Designing a minibinder against an ABM domain-containing protein

This site on an ABM domain-containing protein from Gammaproteobacteria mixes nonpolar side chains with polar and charged ones across helices and loops. The chemical problem for an 81-residue helical minibinder is to cover greasy surface without stranding groups that would otherwise interact with water.

Target sequence: MEQVIEMVSFKLIEGTSAQTYIAASEQSQAFVASQPGFLYRSLSHDAASDSWTDVVYWQDMEAAKKAGEQFKSHADCQPLMALIEPNSVDMRHQLIKMSSCNS

Starting binder: SPTEEEKKIFEKIGRKYKPKILELLEKNKGKSFLEIYQAVSPELVFDIMEDLEKMGETELFAPYKAIYYILKNRKRIIGVN

Co-folded model of the target and the binder:
Amino acid sequence: MEQVIEMVSFKLIEGTSAQTYIAASEQSQAFVASQPGFLYRSLSHDAASDSWTDVVYWQDMEAAKKAGEQFKSHADCQPLMALIEPNSVDMRHQLIKMSSCNS
Amino acid sequence: SPTEEEKKIFEKIGRKYKPKILELLEKNKGKSFLEIYQAVSPELVFDIMEDLEKMGETELFAPYKAIYYILKNRKRIIGVN
Repeated sequence: MEQVIEMVSFKLIEGTSAQTYIAASEQSQAFVASQPGFLYRSLSHDAASDSWTDVVYWQDMEAAKKAGEQFKSHADCQPLMALIEPNSVDMRHQLIKMSSCNS
Repeated sequence: SPTEEEKKIFEKIGRKYKPKILELLEKNKGKSFLEIYQAVSPELVFDIMEDLEKMGETELFAPYKAIYYILKNRKRIIGVN
């Protein structure tokens, strides 16, 4: 089955520091990393647009979808979700067609 | 921005959870919007998420969109400052 990239782009609620958001992201990592099919995660920031992108690689689409359902209610993920401007969120799942890792 | 359909759903949620929202506001009296929004308990978020799912709103951020909207418009929706 093809691996999946999950891309979540967003802005923070006004007045939220980058440090506060990064710490909340790290707090959620134990949960995210424990999910079946988790492969890799990175958080990035574009200074020009002041937008963030959380990228997660999953073993397949089913893993990504199941992890999303568990994420909704997990206590370690709630602080992260509360810092995001909820109307700014763009979330995509795409099938990876080429990767330079372990080819 | 929420759609007109989303606004109607979120206002219904606001009215249903008015007692819990009033408790939240009282516990956080004098705090900023951000501080109040971030003080919402995970339990309330989960309860709202379940209701939203029953109403067809299954998007990951739907409960946070609802809470944000209700708190931002709390004077109109639940009659408080």

All structures and binding outcomes here come from computer prediction, not from measurement. Each design is compared with the reference, the best binder so far. Mutations are always in the binder, and target residues are identified as such.

1. What happens with valine in place of Leu60? Prediction: The design ranks about level with the reference. From a binder loop, leucine reaches the target's Phe71, Lys72, Met81 and Met91, while the shorter valine touches only the lysine. The wider reach seems dispensable here, but without a gain, leucine stays.

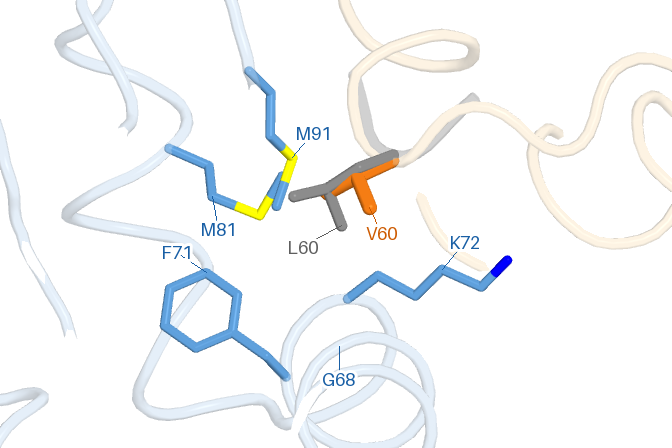
Valine (orange) in place of Leu60 (gray), with target Gly68, Phe71, Lys72, Met81 and Met91 in blue. The close-ups each come from a single predicted structure, whose polar contacts are dashed; the discussion ignores those that don't recur across predictions.

2. How does isoleucine in place of Gln38 fare? Prediction: It ranks worse. Either side chain on helix 2 rests against target Leu83, so the contacts do not explain the drop. Glutamine is kept.

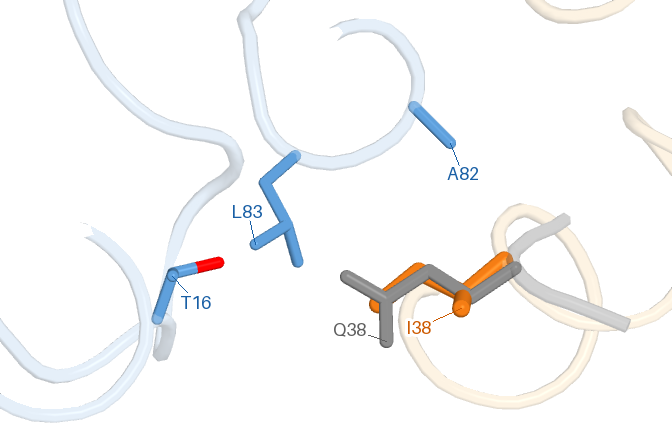
Isoleucine in place of Gln38, with target Thr16, Ala82 and Leu83.

3. What about isoleucine in place of Glu57? Prediction: The ranking is essentially unchanged. Neither residue at this loop position makes lasting contact with the target, which may be why trading a charge for a hydrocarbon matters little. The reference stands.

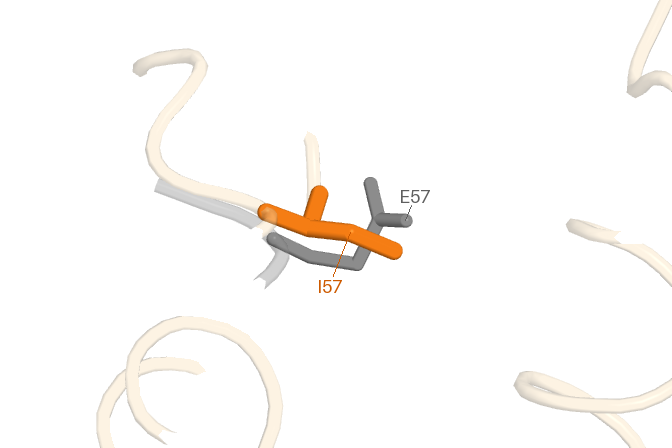
Isoleucine in place of Glu57, with no target residue near enough to show.

4. What comes of combining leucine in place of Ile13, arginine in place of Met49 and glutamine in place of Tyr64? Prediction: Together they rank better, and this design becomes the reference. Binder position 13, on helix 1, has no stable target contact before or after. On helix 2, Arg49 keeps methionine's contact with target Lys72, bringing like charges close, and loses target Ser73. On helix 3, Gln64 gives up tyrosine's hydrogen bond to target Gln78 but touches target Pro86 as well as Met81. The binder's Tyr68 also lets go of target Glu85. These shifts offer no clear reason for the gain, and no single mutation can take the credit.

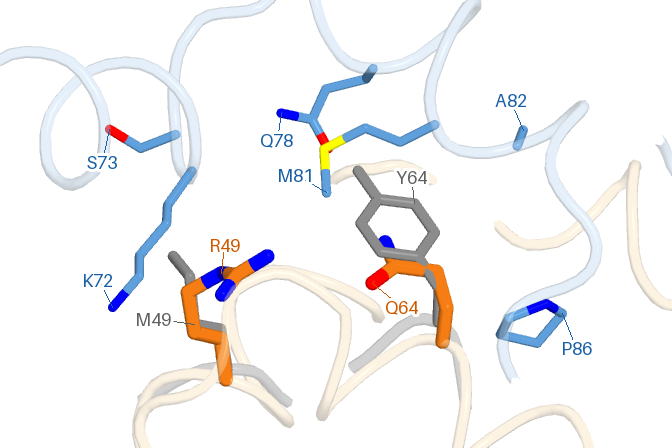
Glutamine in place of Tyr64 and arginine in place of Met49, with target Lys72, Ser73, Gln78, Met81 and Pro86.

5. How does isoleucine in place of Gln38 do in this background? Prediction: Again the design ranks worse. Glutamine grazes the target's Thr16, Ala82 and Leu83, and isoleucine grazes only Ala82 and Leu83. A polar side chain may suit this lightly engaged position, and Gln38 stays.

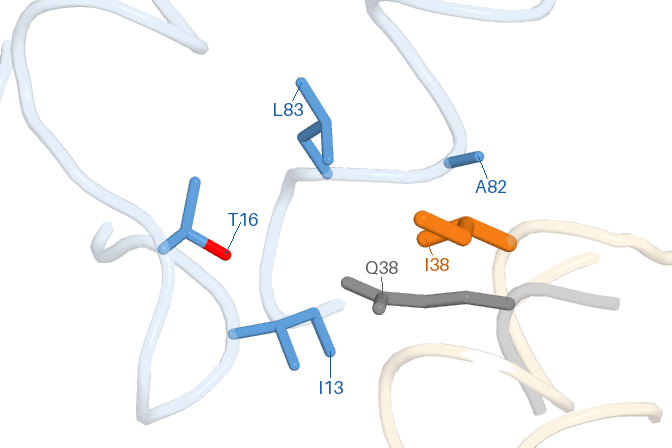
Isoleucine in place of Gln38, with target Ile13, Thr16, Ala82 and Leu83.

6. What does serine in place of Lys65 do? Prediction: This design ranks worse and is set aside. Lysine on helix 3 lies against target Pro86, whereas serine only brushes that proline and target Asn87. Binder Tyr68 regains contact with target Glu85, apparently too little to make up for lysine's long hydrocarbon stem.

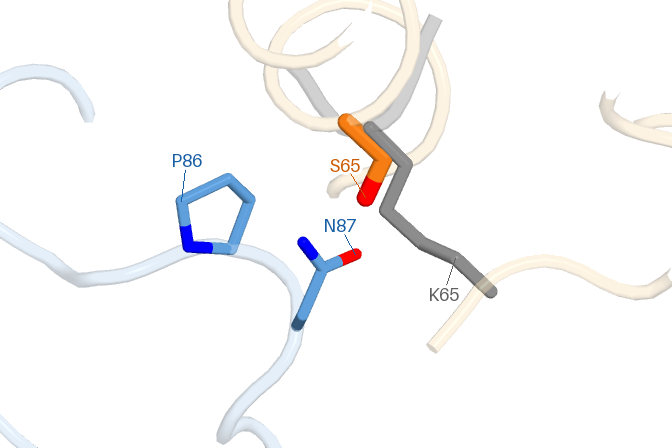
Serine in place of Lys65, with target Pro86 and Asn87.

7. What follows from glutamine in place of Arg49? Prediction: The result ranks far worse. Glutamine still touches target Lys72 and removes a close pairing of positive charges, which would ordinarily help. The contacts leave this large loss unexplained, and arginine remains.

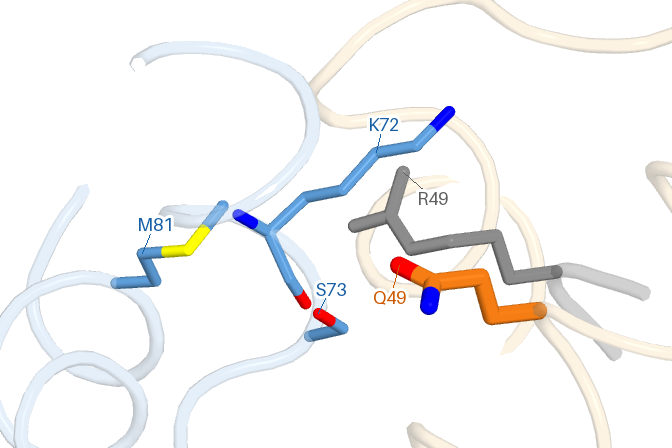
Glutamine in place of Arg49, with target Lys72, Ser73 and Met81.

8. And tryptophan in place of Glu53? Prediction: It ranks far worse, so Glu53 is retained. Glutamate on helix 2 forms a salt bridge with target Lys72, despite lying near the like-charged target Glu69. With tryptophan, the binder cannot be placed reliably, so its new contacts are unknown. Lost charge pairing, added bulk or both could be responsible.

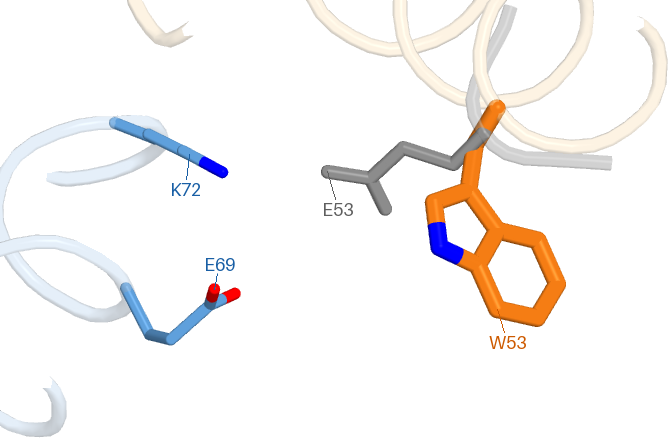
Tryptophan in place of Glu53, with target Glu69 and Lys72.

9. Where does threonine in place of Phe61 land? Prediction: It ranks worse than the reference. The ring on helix 3 covers the target's Met81, Ile84 and Val89, while threonine reaches only the valine. This greasy patch probably needs a larger nonpolar partner, and phenylalanine stays.

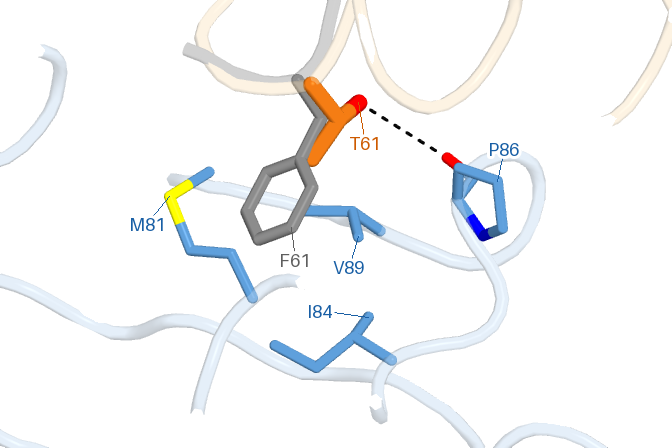
Threonine in place of Phe61, with target Met81, Ile84, Pro86 and Val89.

10. What is the effect of tyrosine in place of Gln64? Prediction: Restoring the starting residue ranks better and sets a new reference. Tyrosine keeps glutamine's contacts with target Met81 and Pro86, adds target Ala82, and hydrogen bonds to target Gln78, including its backbone. A ring tipped with a hydroxyl seems to suit this mixed surface, suggesting that design 4 gains despite its glutamine.

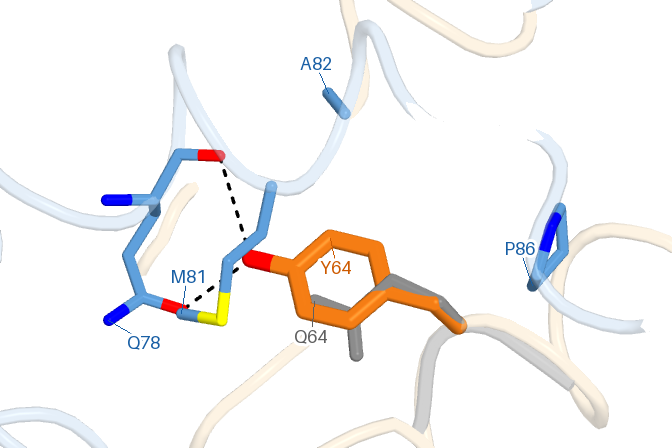
Tyrosine in place of Gln64, with target Gln78, Met81, Ala82 and Pro86.

11. How about valine in place of Ser41? Prediction: The design ranks better, and valine is carried forward. Serine on helix 2 has no lasting partner on the target, but valine settles against target Ala82, plausibly a good match of small nonpolar groups. Elsewhere, binder Leu34 trades target Glu14 for Thr16, binder Tyr37 leaves target Pro86, and binder Pro42 leaves target Gln78.

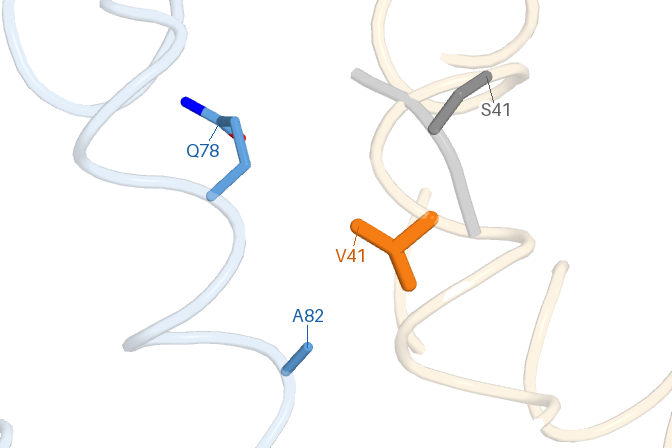
Valine in place of Ser41, with the old binder laid onto the new pose beside target Gln78 and Ala82.

12. What happens with alanine in place of Pro42? Prediction: Alanine ranks better and joins the reference. Neither residue holds a target contact in this background, though binder Leu34 now reaches target Leu83. Proline tends to disturb helices and alanine favors them, so the benefit may come through the shape or stability of helix 2.

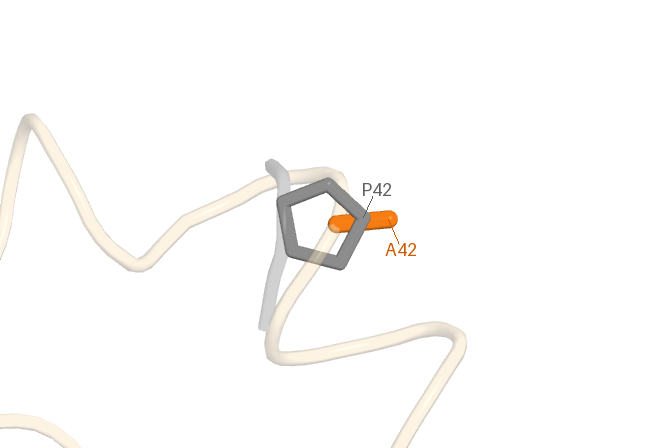
Alanine in place of Pro42, with no target residue near enough to show.

13. What comes of tyrosine in place of Phe10, isoleucine in place of Leu60 and leucine in place of Ile78? Prediction: The combination ranks about the same and is not adopted. Binder positions 10 and 78, on helices 1 and 3, make no stable target contact either way. Ile60 keeps leucine's contacts with target Phe71, Lys72 and Met81 and adds Met91, while binder Val45 loses target Gln78. The mutations may each be neutral or may offset one another.

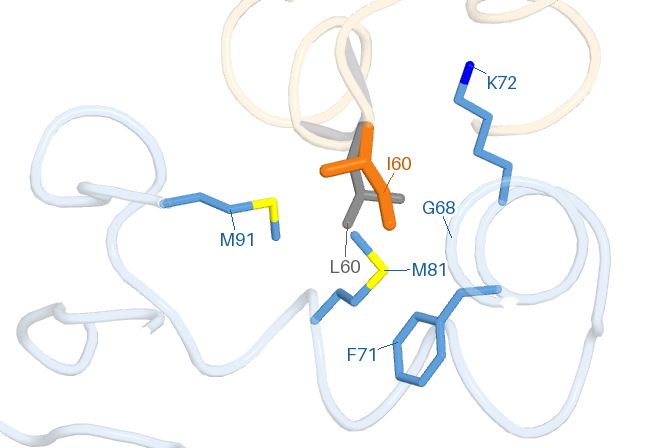
Isoleucine in place of Leu60, with target Gly68, Phe71, Lys72, Met81 and Met91.

14. How do lysine in place of Arg49, phenylalanine in place of Leu60 and phenylalanine in place of Tyr68 fare together? Prediction: They rank worse, leaving the reference unchanged. Lys49 still touches target Lys72 but lacks the hydrogen bond that arginine now makes to its backbone. Phe60 exchanges target Phe71 for Gly68 and Met91, and Phe68 on helix 3 adds target Ile13. Target Lys72 also loses its salt bridge with binder Glu53 and its hydrogen bond with the backbone of binder Thr58. Disrupting this polar network is a plausible cause, though no mutation can be singled out.

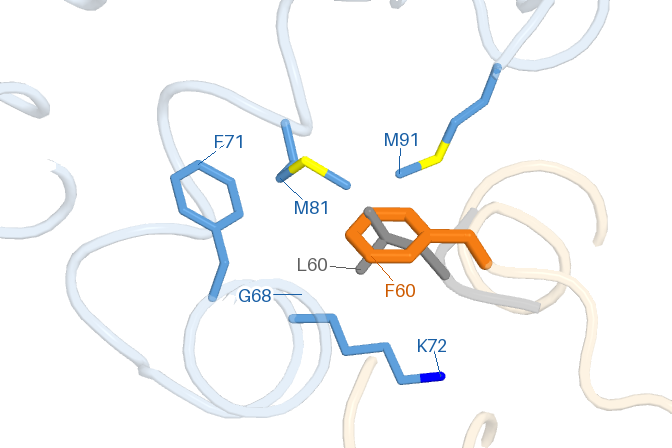
Phenylalanine in place of Leu60, with target Gly68, Phe71, Lys72, Met81 and Met91.

15. What does tyrosine in place of Arg49 do? Prediction: Tyrosine ranks worse, so arginine stays. The ring lies against target Lys72 without arginine's hydrogen bond to the backbone. Binder Glu53 loses its salt bridge, and binder Phe46 parts from target Ala75. Arginine may help organize this region in a way that simple contact cannot.

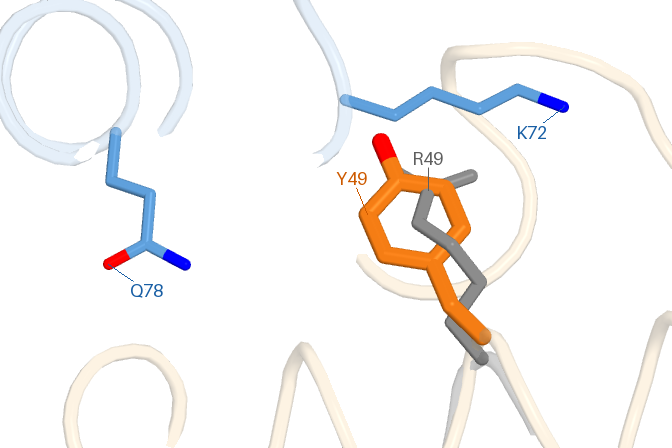
Tyrosine in place of Arg49, with target Lys72 and Gln78.

16. And leucine in place of Phe61? Prediction: The ranking holds roughly steady, and phenylalanine is kept. Leucine still covers target Met81, Ile84 and Val89, though not Pro86, and the binder's Leu34, Val41 and Val45 shed contacts. Set beside the threonine result, this suggests that nonpolar bulk matters more here than an aromatic ring.

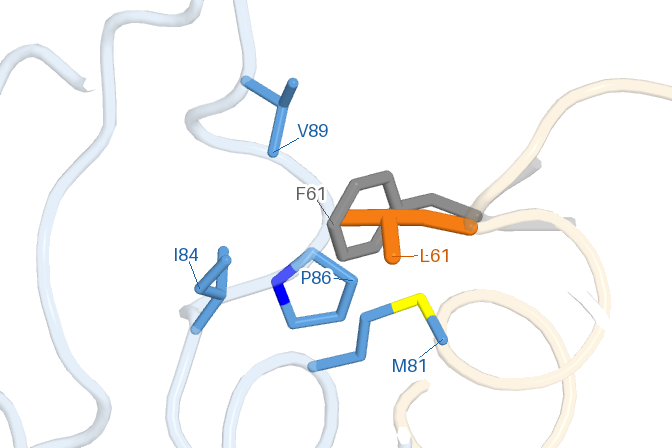
Leucine in place of Phe61, with target Met81, Ile84, Pro86 and Val89.

17. Where does arginine in place of Val41 land? Prediction: This design ranks worse, and valine remains. Arginine still meets target Ala82, and binder Gln38 gains a hydrogen bond to that residue's backbone. However, binder Leu34 loses target Thr16 and Leu83, binder Tyr37 loses target Ala82, and binder Glu53 nears the like-charged target Glu69. The long, charged side chain probably unsettles the neighboring packing.

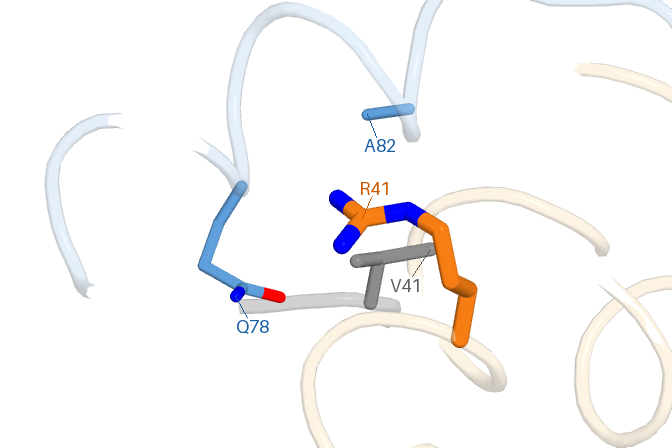
Arginine in place of Val41, with target Gln78 and Ala82.

The best overall is design 12, which ranks far better than the start and has a confidently predicted interface. It carries leucine in place of Ile13, valine in place of Ser41, alanine in place of Pro42 and arginine in place of Met49.

Final binder: SPTEEEKKIFEKLGRKYKPKILELLEKNKGKSFLEIYQAVVAELVFDIREDLEKMGETELFAPYKAIYYILKNRKRIIGVN

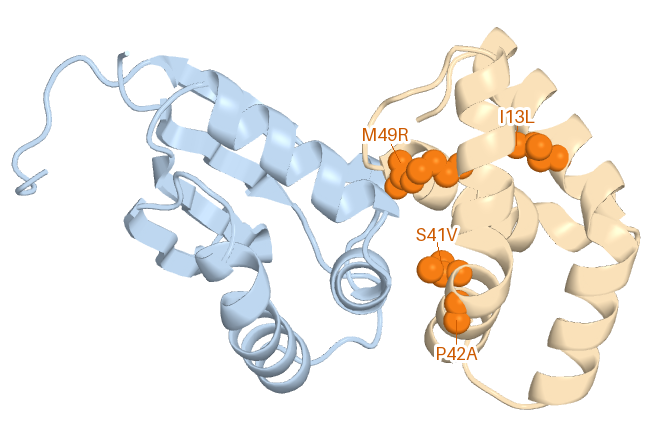
The final complex, with the target pale blue, the binder pale orange and side chains that differ from the start as orange spheres.

What does this target want from a binder? The predictions favor nonpolar packing beside a polar network. On helix 2, binder Leu34, Tyr37 and a compact Val41 cover the target's Ile13, Ala82 and Leu83, with alanine preferred to proline at position 42. Binder Val45 and Phe46 meet target Gln78. Around target Lys72, the favored arrangement is the binder's Arg49, its acidic Glu53 and the backbone of its Thr58, while binder position 60 tolerates several aliphatic side chains.

On helix 3, the predictions favor phenylalanine or leucine at 61 for target Met81, Ile84 and Val89, tyrosine at 64 to hydrogen bond with target Gln78, and a long side chain such as lysine at 65, which joins binder Tyr68 against target Pro86. They argue against isoleucine at binder position 38, arginine at 41, tyrosine at 49 and small polar residues at 61 or 65, and most strongly against glutamine at 49 and tryptophan at 53.